# Fitting a minibinder to an immunity repressor

Let us begin with the surface that the binder covered. On the target, an immunity repressor, it was a largely helical stretch of hydrophobic side chains, with charged residues along its edges.

The target sequence: MPQTYIKPTTTIEAYATYRLGRKVTVEEAATSLGLSRTQYWNRRTEEKIGADHVLRAAHYFGLNPVQALVEMGCIPLATLRECVAAWDAEWDAKD

The starting minibinder, 89 residues long: PNLSYAIAVLLIINIFPDNPNVLKAAAEIAISYLKEVKEEAKKGNKKAKKILKAFEKFSKRLKKYSKDDPEFKKIYEKYVKALKEIKKD

The two are predicted to dock like this:
């Protein structure tokens, strides 16, 4: 079964807590997405948090967005390998 | 500076090339880096110049999605306006 897109394996607040070394609340996670606490909680319950939300949250908290997407399980490994290979081919000429 | 995060955004748009929600988020985030990347490019930083060119190329991909999605069109217009503004500075 091909899997080119995977929903996060953990919550934004749990991941941010881990990376920042301080408690990040559900309210702060909601704020990182421009949502009320209730809006964020509803999206989590309905499994509507995806890679776009992880990207926005990583930006808000000052975290590396690629690292966040990988560690939260939003980037399939095969897709990452393909993109890094293409990146190396295109971007090596910059130097 | 935030060149490493600007590069991360560029990698992400290649990882999720047809995900409109990811592309919308990436576009809004890229806007926040444009001024810093432009300032580094003005200093002669070759990596920053390449990043700017990649962000300009990204506008063509955003245009593709803006035809069918009014919220995407709004983001596309904001993105193009931001590119235009750093060109004047």
């Amino acid at each position: 079964m091909p899997q080119t897109y995977i929903k996060p394996t953990t919550t934004i607040e749990a991941y941010a807590t881990y990376r920042l070394g301080r408690k990040v609340t559900v309210e702060e996670a909601a704020t990182s997405l421009g949502l009320s606490r209730t809006q964020y909680w509803n999206r989590r319950t309905e499994e509507k948090i995806g890679a776009d939300h992880v990207l926005r949250a990583a930006h808000y908290f000052g975290l590396n967005p690629v690292q966040a997407l990988v560690e939260m399980g939003c980037i399939p490994l095969a897709t990452l390998r393909e993109c890094v290979a293409a990146w190396d081919a295109e971007w090596d000429a910059k130097d | 500076p935030n060149l490493s995060y600007a590069i991360a955004v560029l990698l992400i748009i290649n990882i999720f090339p047809d995900n409109p929600n990811v592309l919308k988020a990436a576009a809004e985030i890229a806007i926040s880096y444009l001024k810093e990347v432009k300032e580094e490019a003005k200093k002669g930083n070759k990596k920053a110049k390449k990043i700017l060119k990649a962000f300009e190329k990204f506008s063509k991909r955003l245009k593709k999605y803006s035809k069918d999605d009014p919220e995407f069109k709004k983001i596309y217009e904001k993105y193009v306006k931001a590119l235009k503004e750093i060109k004047k500075d």

The binder's first helix lay across target P65, V66 and W87, while its second ran past target D52, L55, R56 and H59. All structures and outcomes were computed, and none was measured in the laboratory. Each design was compared with the parent sequence, meaning the best one up to that point, and every change was made in the binder.

## 1. Y5A+I12L+L23F

Predicted affinity after Y5A+I12L+L23F stood below that of the parent sequence. In helix 1, Y5 had hydrogen-bonded to the backbone of target G62 and rested against L63, N64 and P65, whereas alanine only grazed P65. Leucine at 12 kept target L55 and L69 but lost P65 and V66. Position 23 stayed off the interface. Either helix 1 loss could have mattered.

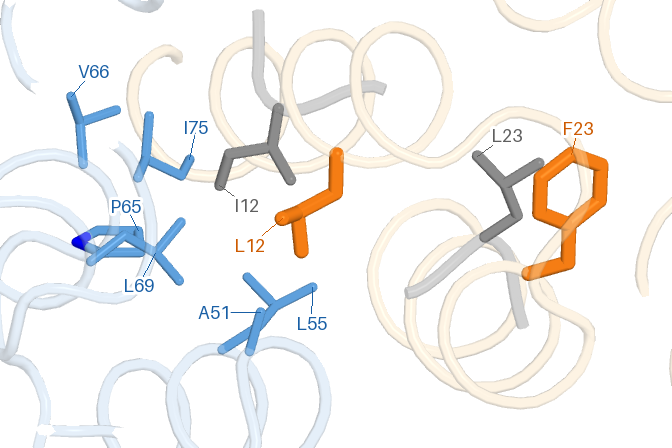
I12L and L23F are shown with target L55, P65, V66 and L69, with old side chains in gray, new ones in orange and target residues in blue. Only one of the repeated predictions is pictured each time, with dashes for its possible hydrogen bonds; a bond that most other predictions lack is treated as absent in the text.

## 2. I7K

Modelled binding under I7K was preserved. Lysine still lay against target W87, as isoleucine had, and added salt bridges to D88 and D92. Exposed charge pairs often barely repay the cost of shedding water, which may be why nothing was gained. The parent sequence was kept.

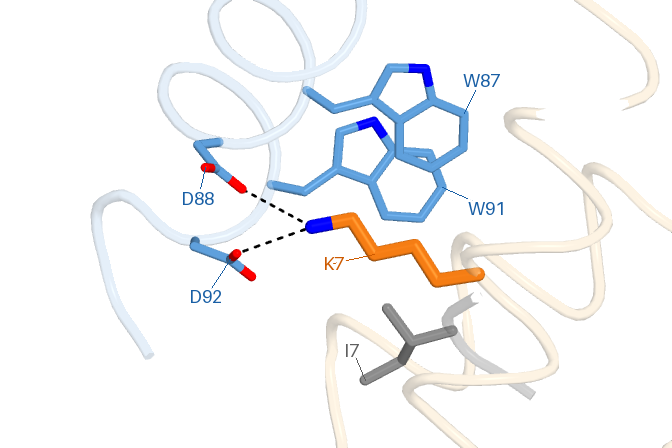
I7K is shown with target W87, D88, W91 and D92.

## 3. I29L

Next came I29L, which appeared to impair predicted binding. This helix 2 side chain still touched target H59 but traded L55 for P65. The two isomers differ in where they branch, so shape seemed to matter here as well as hydrophobicity.

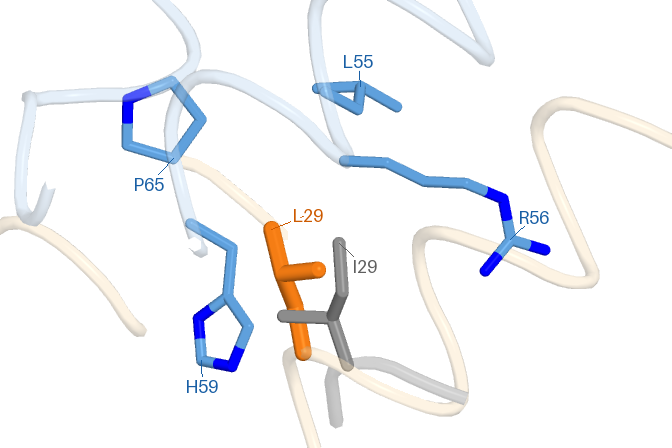
I29L is shown with target L55, H59 and P65.

## 4. Y5M+E28L

What Y5M+E28L produced was weaker predicted binding. Methionine retained target N64 and P65, but lost L63 and the hydrogen bond to G62. Leucine at 28 gave up the salt bridge to target R56 and found no replacement. Both changes removed a polar interaction, and their costs could not be separated.

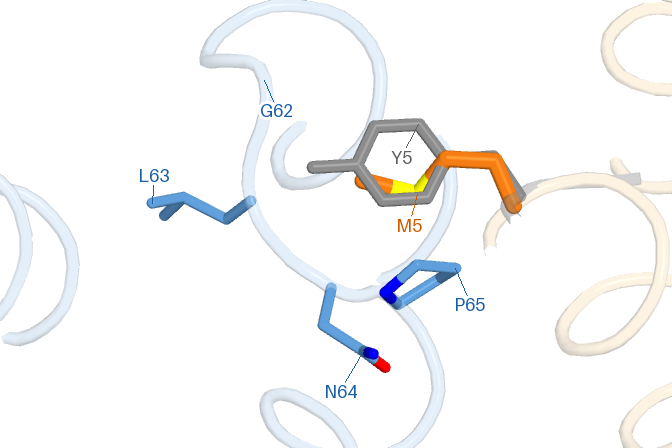
Y5M is shown with target G62, L63, N64 and P65.

## 5. I12L+I15A

For I12L+I15A, the prediction was strongly affinity-reducing. I12 had sat among target L55, P65, V66 and L69, and I15 against I75 and C83. The new binder could not be placed reliably, so its contacts were unknown. Reshaping one hydrophobic side chain and truncating its neighbor plausibly undermined the center of the interface.

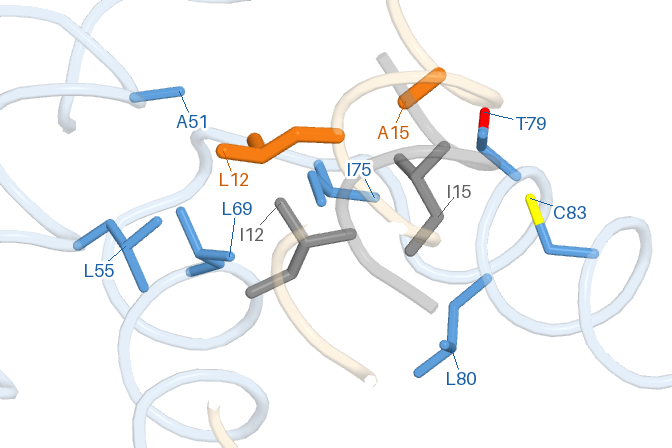
I12L and I15A are shown with target L55, L69, I75 and C83.

## 6. A8G+N19D

Computed affinity after A8G+N19D rose above that of the parent sequence. Alanine had touched target P65 and V66, while glycine only brushed V66. Loop position 19 made no lasting contact before or after. Removing a methyl group might have let helix 1 settle differently, but the contacts did not explain the gain. This design became the parent sequence.

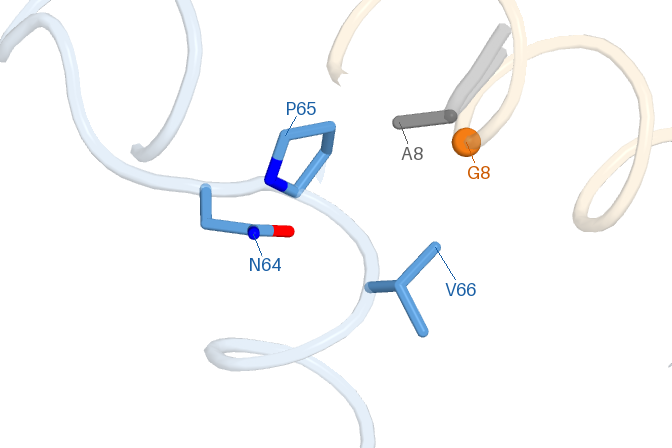
A8G is shown with target N64, P65 and V66.

## 7. N14F+D18N+K88S

Predicted binding under N14F+D18N+K88S was essentially unchanged. Where asparagine had made no stable contact, F14 reached from helix 1 to target C83, A86 and W87. Position 18 lost a glancing touch with target M1, position 88 stayed clear, and binder K47 left target W91. The added packing brought no net benefit in this combination, and the changes were dropped.

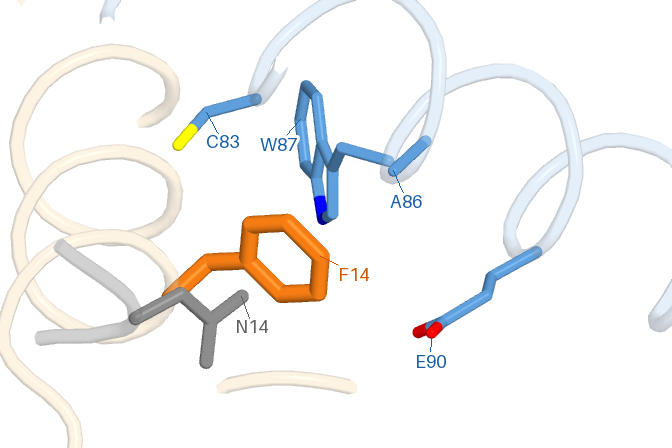
N14F is shown with target C83, A86 and W87.

## 8. N14F+A54H+K57R

The next model carried N14F+A54H+K57R, and it appeared to enhance binding. None of these positions had steadily engaged the target in the parent sequence. Now F14 lay on target A86, W87 and E90. From helix 3, H54 rested against target W91 and hydrogen-bonded to its backbone, while R57 bonded to the backbone of A93 and formed a salt bridge with D95. Binder K50 also paired with target D92.

Since F14 had also appeared in a neutral design, the helix 3 changes may have contributed, though neither was tested alone. All three were carried into the parent sequence.

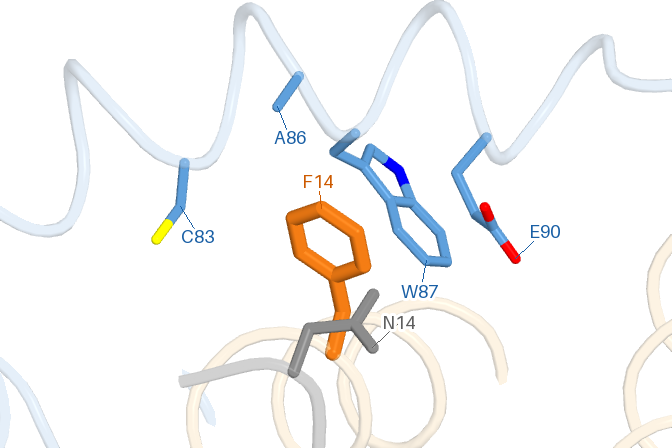
N14F is shown with target A86, W87 and E90.

## 9. Y33L

Y33L gave weaker computed binding. Tyrosine in helix 2 had leaned on target H59, and the shorter leucine no longer did. Binder S32 also lost its hydrogen bond to H59, and Y5 shifted from target N64 toward H59. The ring may have helped organize this edge of the interface.

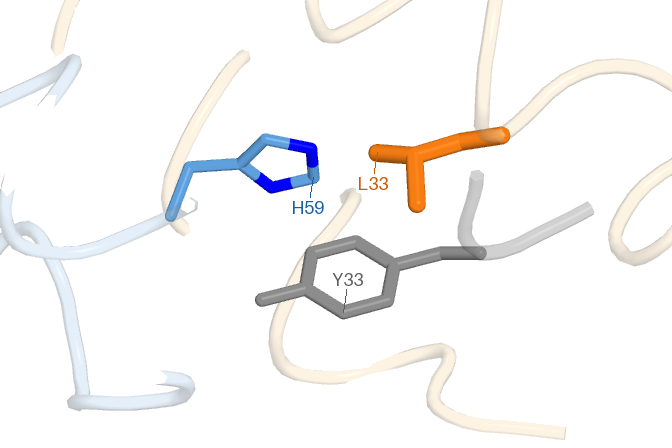
Y33L is shown with target H59.

## 10. Y5V

The forecast for Y5V was affinity-reducing. Valine touched only target P65, losing L63, N64 and the backbone hydrogen bond to G62. The hydrogen bonds from binder S32 and H54 went as well. This change stood alone, and suggested that tyrosine's reach and polar tip suited the target loop.

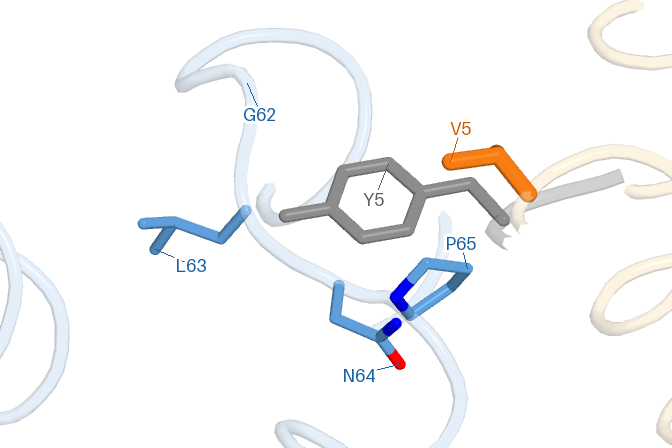
Y5V is shown with target G62, L63, N64 and P65.

## 11. V22I

Predicted affinity after V22I stood level with that of the parent sequence. Valine in helix 2 had touched target A51 and D52, while isoleucine kept just D52. The site apparently tolerated the extra carbon without profiting from it, and valine stayed.

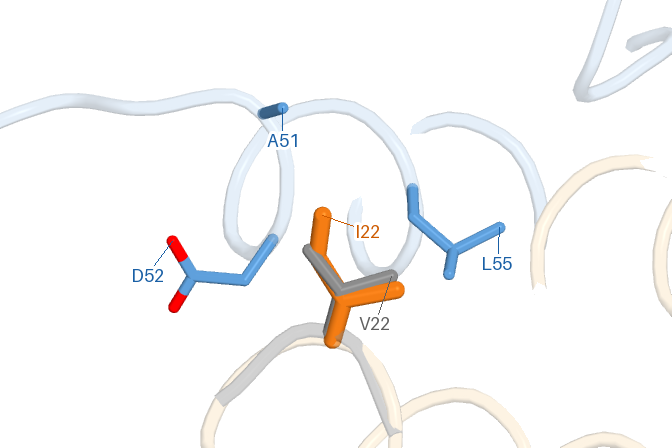
V22I is shown with target A51 and D52.

## 12. F16Y+A25K

Modelled binding under F16Y+A25K was severely impaired. Loop residue 16 kept its contacts with target A51 and I75. Lysine at 25 still lay against target L55 and R56, but brought a positive charge close to that arginine, and binder E28 lost its salt bridge there. Repulsion and crowding were plausible causes, although the new hydroxyl at 16 could also have carried a cost.

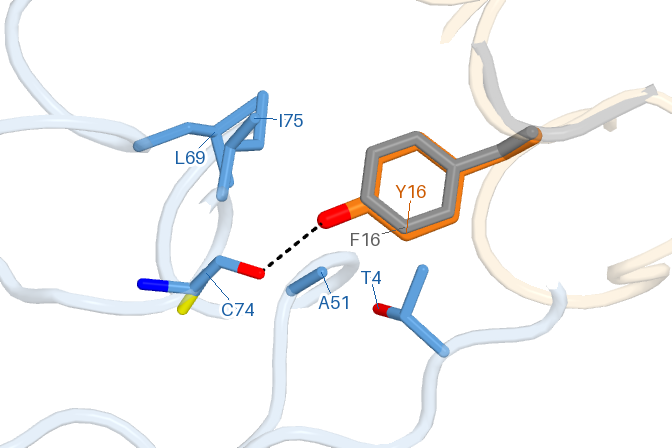
F16Y is shown with target A51 and I75.

## 13. Y5F+I29F+K50H

Modelled together, Y5F+I29F+K50H appeared to impair binding. F5 kept tyrosine's packing but had no hydroxyl to offer target G62. F29 added target A58 and P65 to L55 and H59. H50 stayed against target W91, but lost lysine's bond to its backbone and the salt bridge to D92. The wider packing at 29 perhaps failed to offset these polar losses.

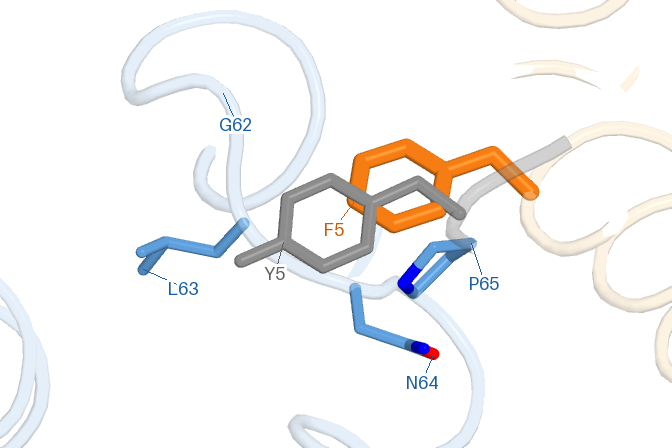
Y5F is shown with target G62, L63, N64 and P65.

## 14. V9L

What V9L produced was tighter predicted binding. Valine in helix 1 had scarcely reached target P65, whereas the longer leucine packed against L55. Binder Y5 gained a hydrogen bond to the backbone of target N64, while L10 left target W87. Leucine probably filled spare room beside the hydrophobic center, and it also favors helices more than valine does. This became the parent sequence.

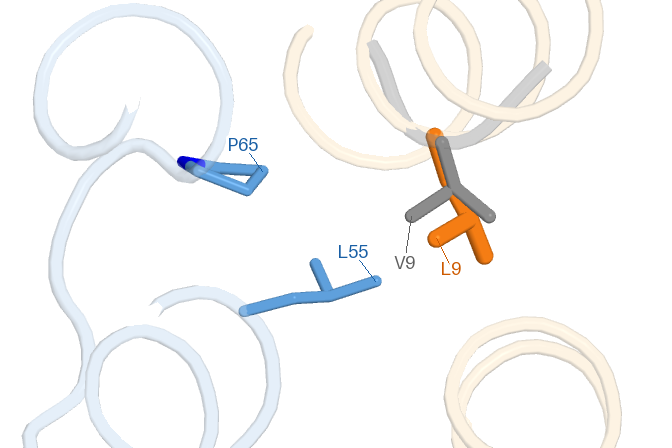
V9L is shown with target L55 and P65.

## 15. I7K

On this parent sequence, I7K was predicted to be affinity-neutral. Isoleucine had touched target W91, and lysine lay along both W87 and W91, this time without salt bridges. Its long hydrocarbon stem seemed an adequate substitute, as in design 2, and I7 was retained.

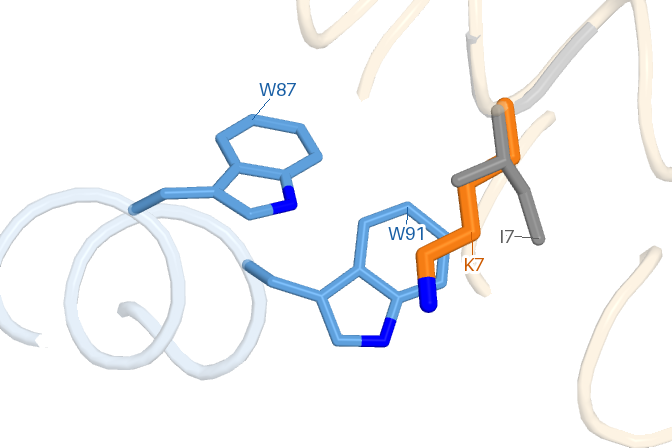
I7K is shown with target W87 and W91.

## 16. A25L+Y33F

Computed affinity after A25L+Y33F fell far below that of the parent sequence. Leucine at 25 added target L55 to alanine's contact with R56, while position 33 lost its faint touch with H59. Binder Y5 left target L63 and N64 and bonded to H59 instead. As with lysine earlier, bulk at 25 may have disturbed the fit, though neither change there was isolated.

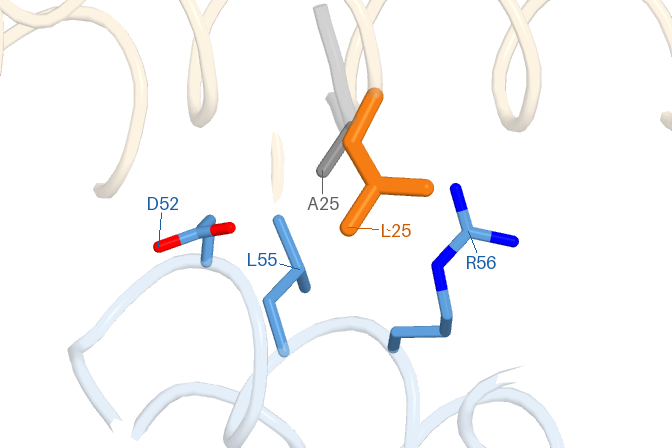
A25L is shown with target D52, L55 and R56.

## 17. Y5Q+F14H+I29Q

Predicted binding under Y5Q+F14H+I29Q was greatly weakened. Q5 let go of the target loop altogether. H14 touched only target C83, where phenylalanine had covered A86, W87 and E90. Q29 kept target L55 and H59 and even hydrogen-bonded to the L55 backbone. Polar side chains at these packing sites likely cost more than that bond returned.

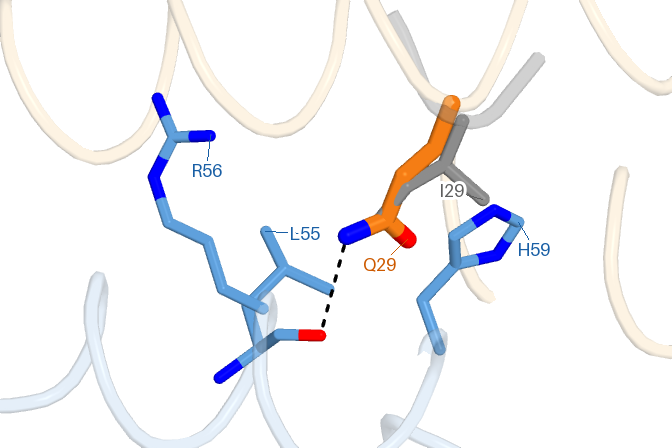
I29Q is shown with target L55, R56 and H59.

## 18. F14L+A26M+K50R

With F14L+A26M+K50R, the model indicated a large loss of binding. L14 kept target W87 but exchanged A86 and E90 for C83. M26 pressed on target L55, which alanine had only skimmed, and binder L9 lost that contact. R50 stayed on target W91 and bonded to its backbone, but moved its salt bridge from D92 to D95. Methionine may have displaced L9, although any of the changes could have contributed.

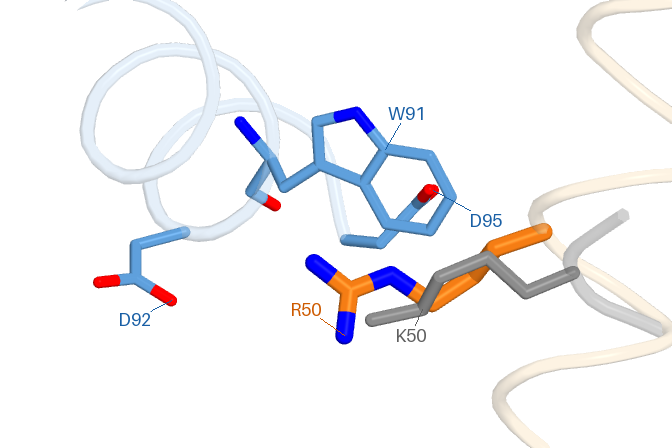
K50R is shown with target W91, D92 and D95.

## What the target wanted

The best overall was design 14, which carried A8G+V9L+N14F+N19D+A54H+K57R. It was predicted to bind far better than the start, with a confidently modelled interface.

Its sequence: PNLSYAIGLLLIIFIFPDDPNVLKAAAEIAISYLKEVKEEAKKGNKKAKKILKHFERFSKRLKKYSKDDPEFKKIYEKYVKALKEIKKD

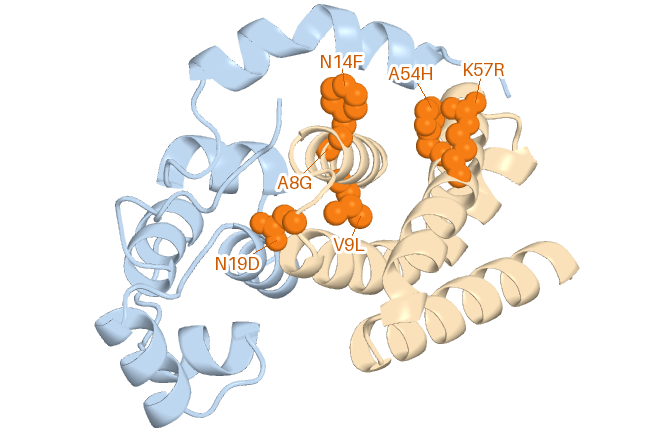
The final complex is shown with the target in pale blue, the binder in pale orange and the side chains that differ from the start as orange spheres.

The predictions favored a closely fitted hydrophobic center, with binder L9, I12 and I29 around target L55, L11 on V66 and W87, and I15 and F16 on I75. They favored tyrosine at 5, packing against the target loop and hydrogen-bonding to its backbone. The best design also had an aromatic ring at 14 on target W87, and K50, H54 and R57 making polar contacts with the target's C-terminal end. Along helix 2, E28 paired with target R56 and S32 with H59, with tyrosine preferred over leucine at 33.

Position 7 accepted isoleucine or lysine, and 22 accepted valine or isoleucine. The predictions argued against replacing Y5 or I29 and, less directly because those changes came in groups, against altering I12 or I15, adding bulk at 25 or 26, or placing a positive charge beside target R56.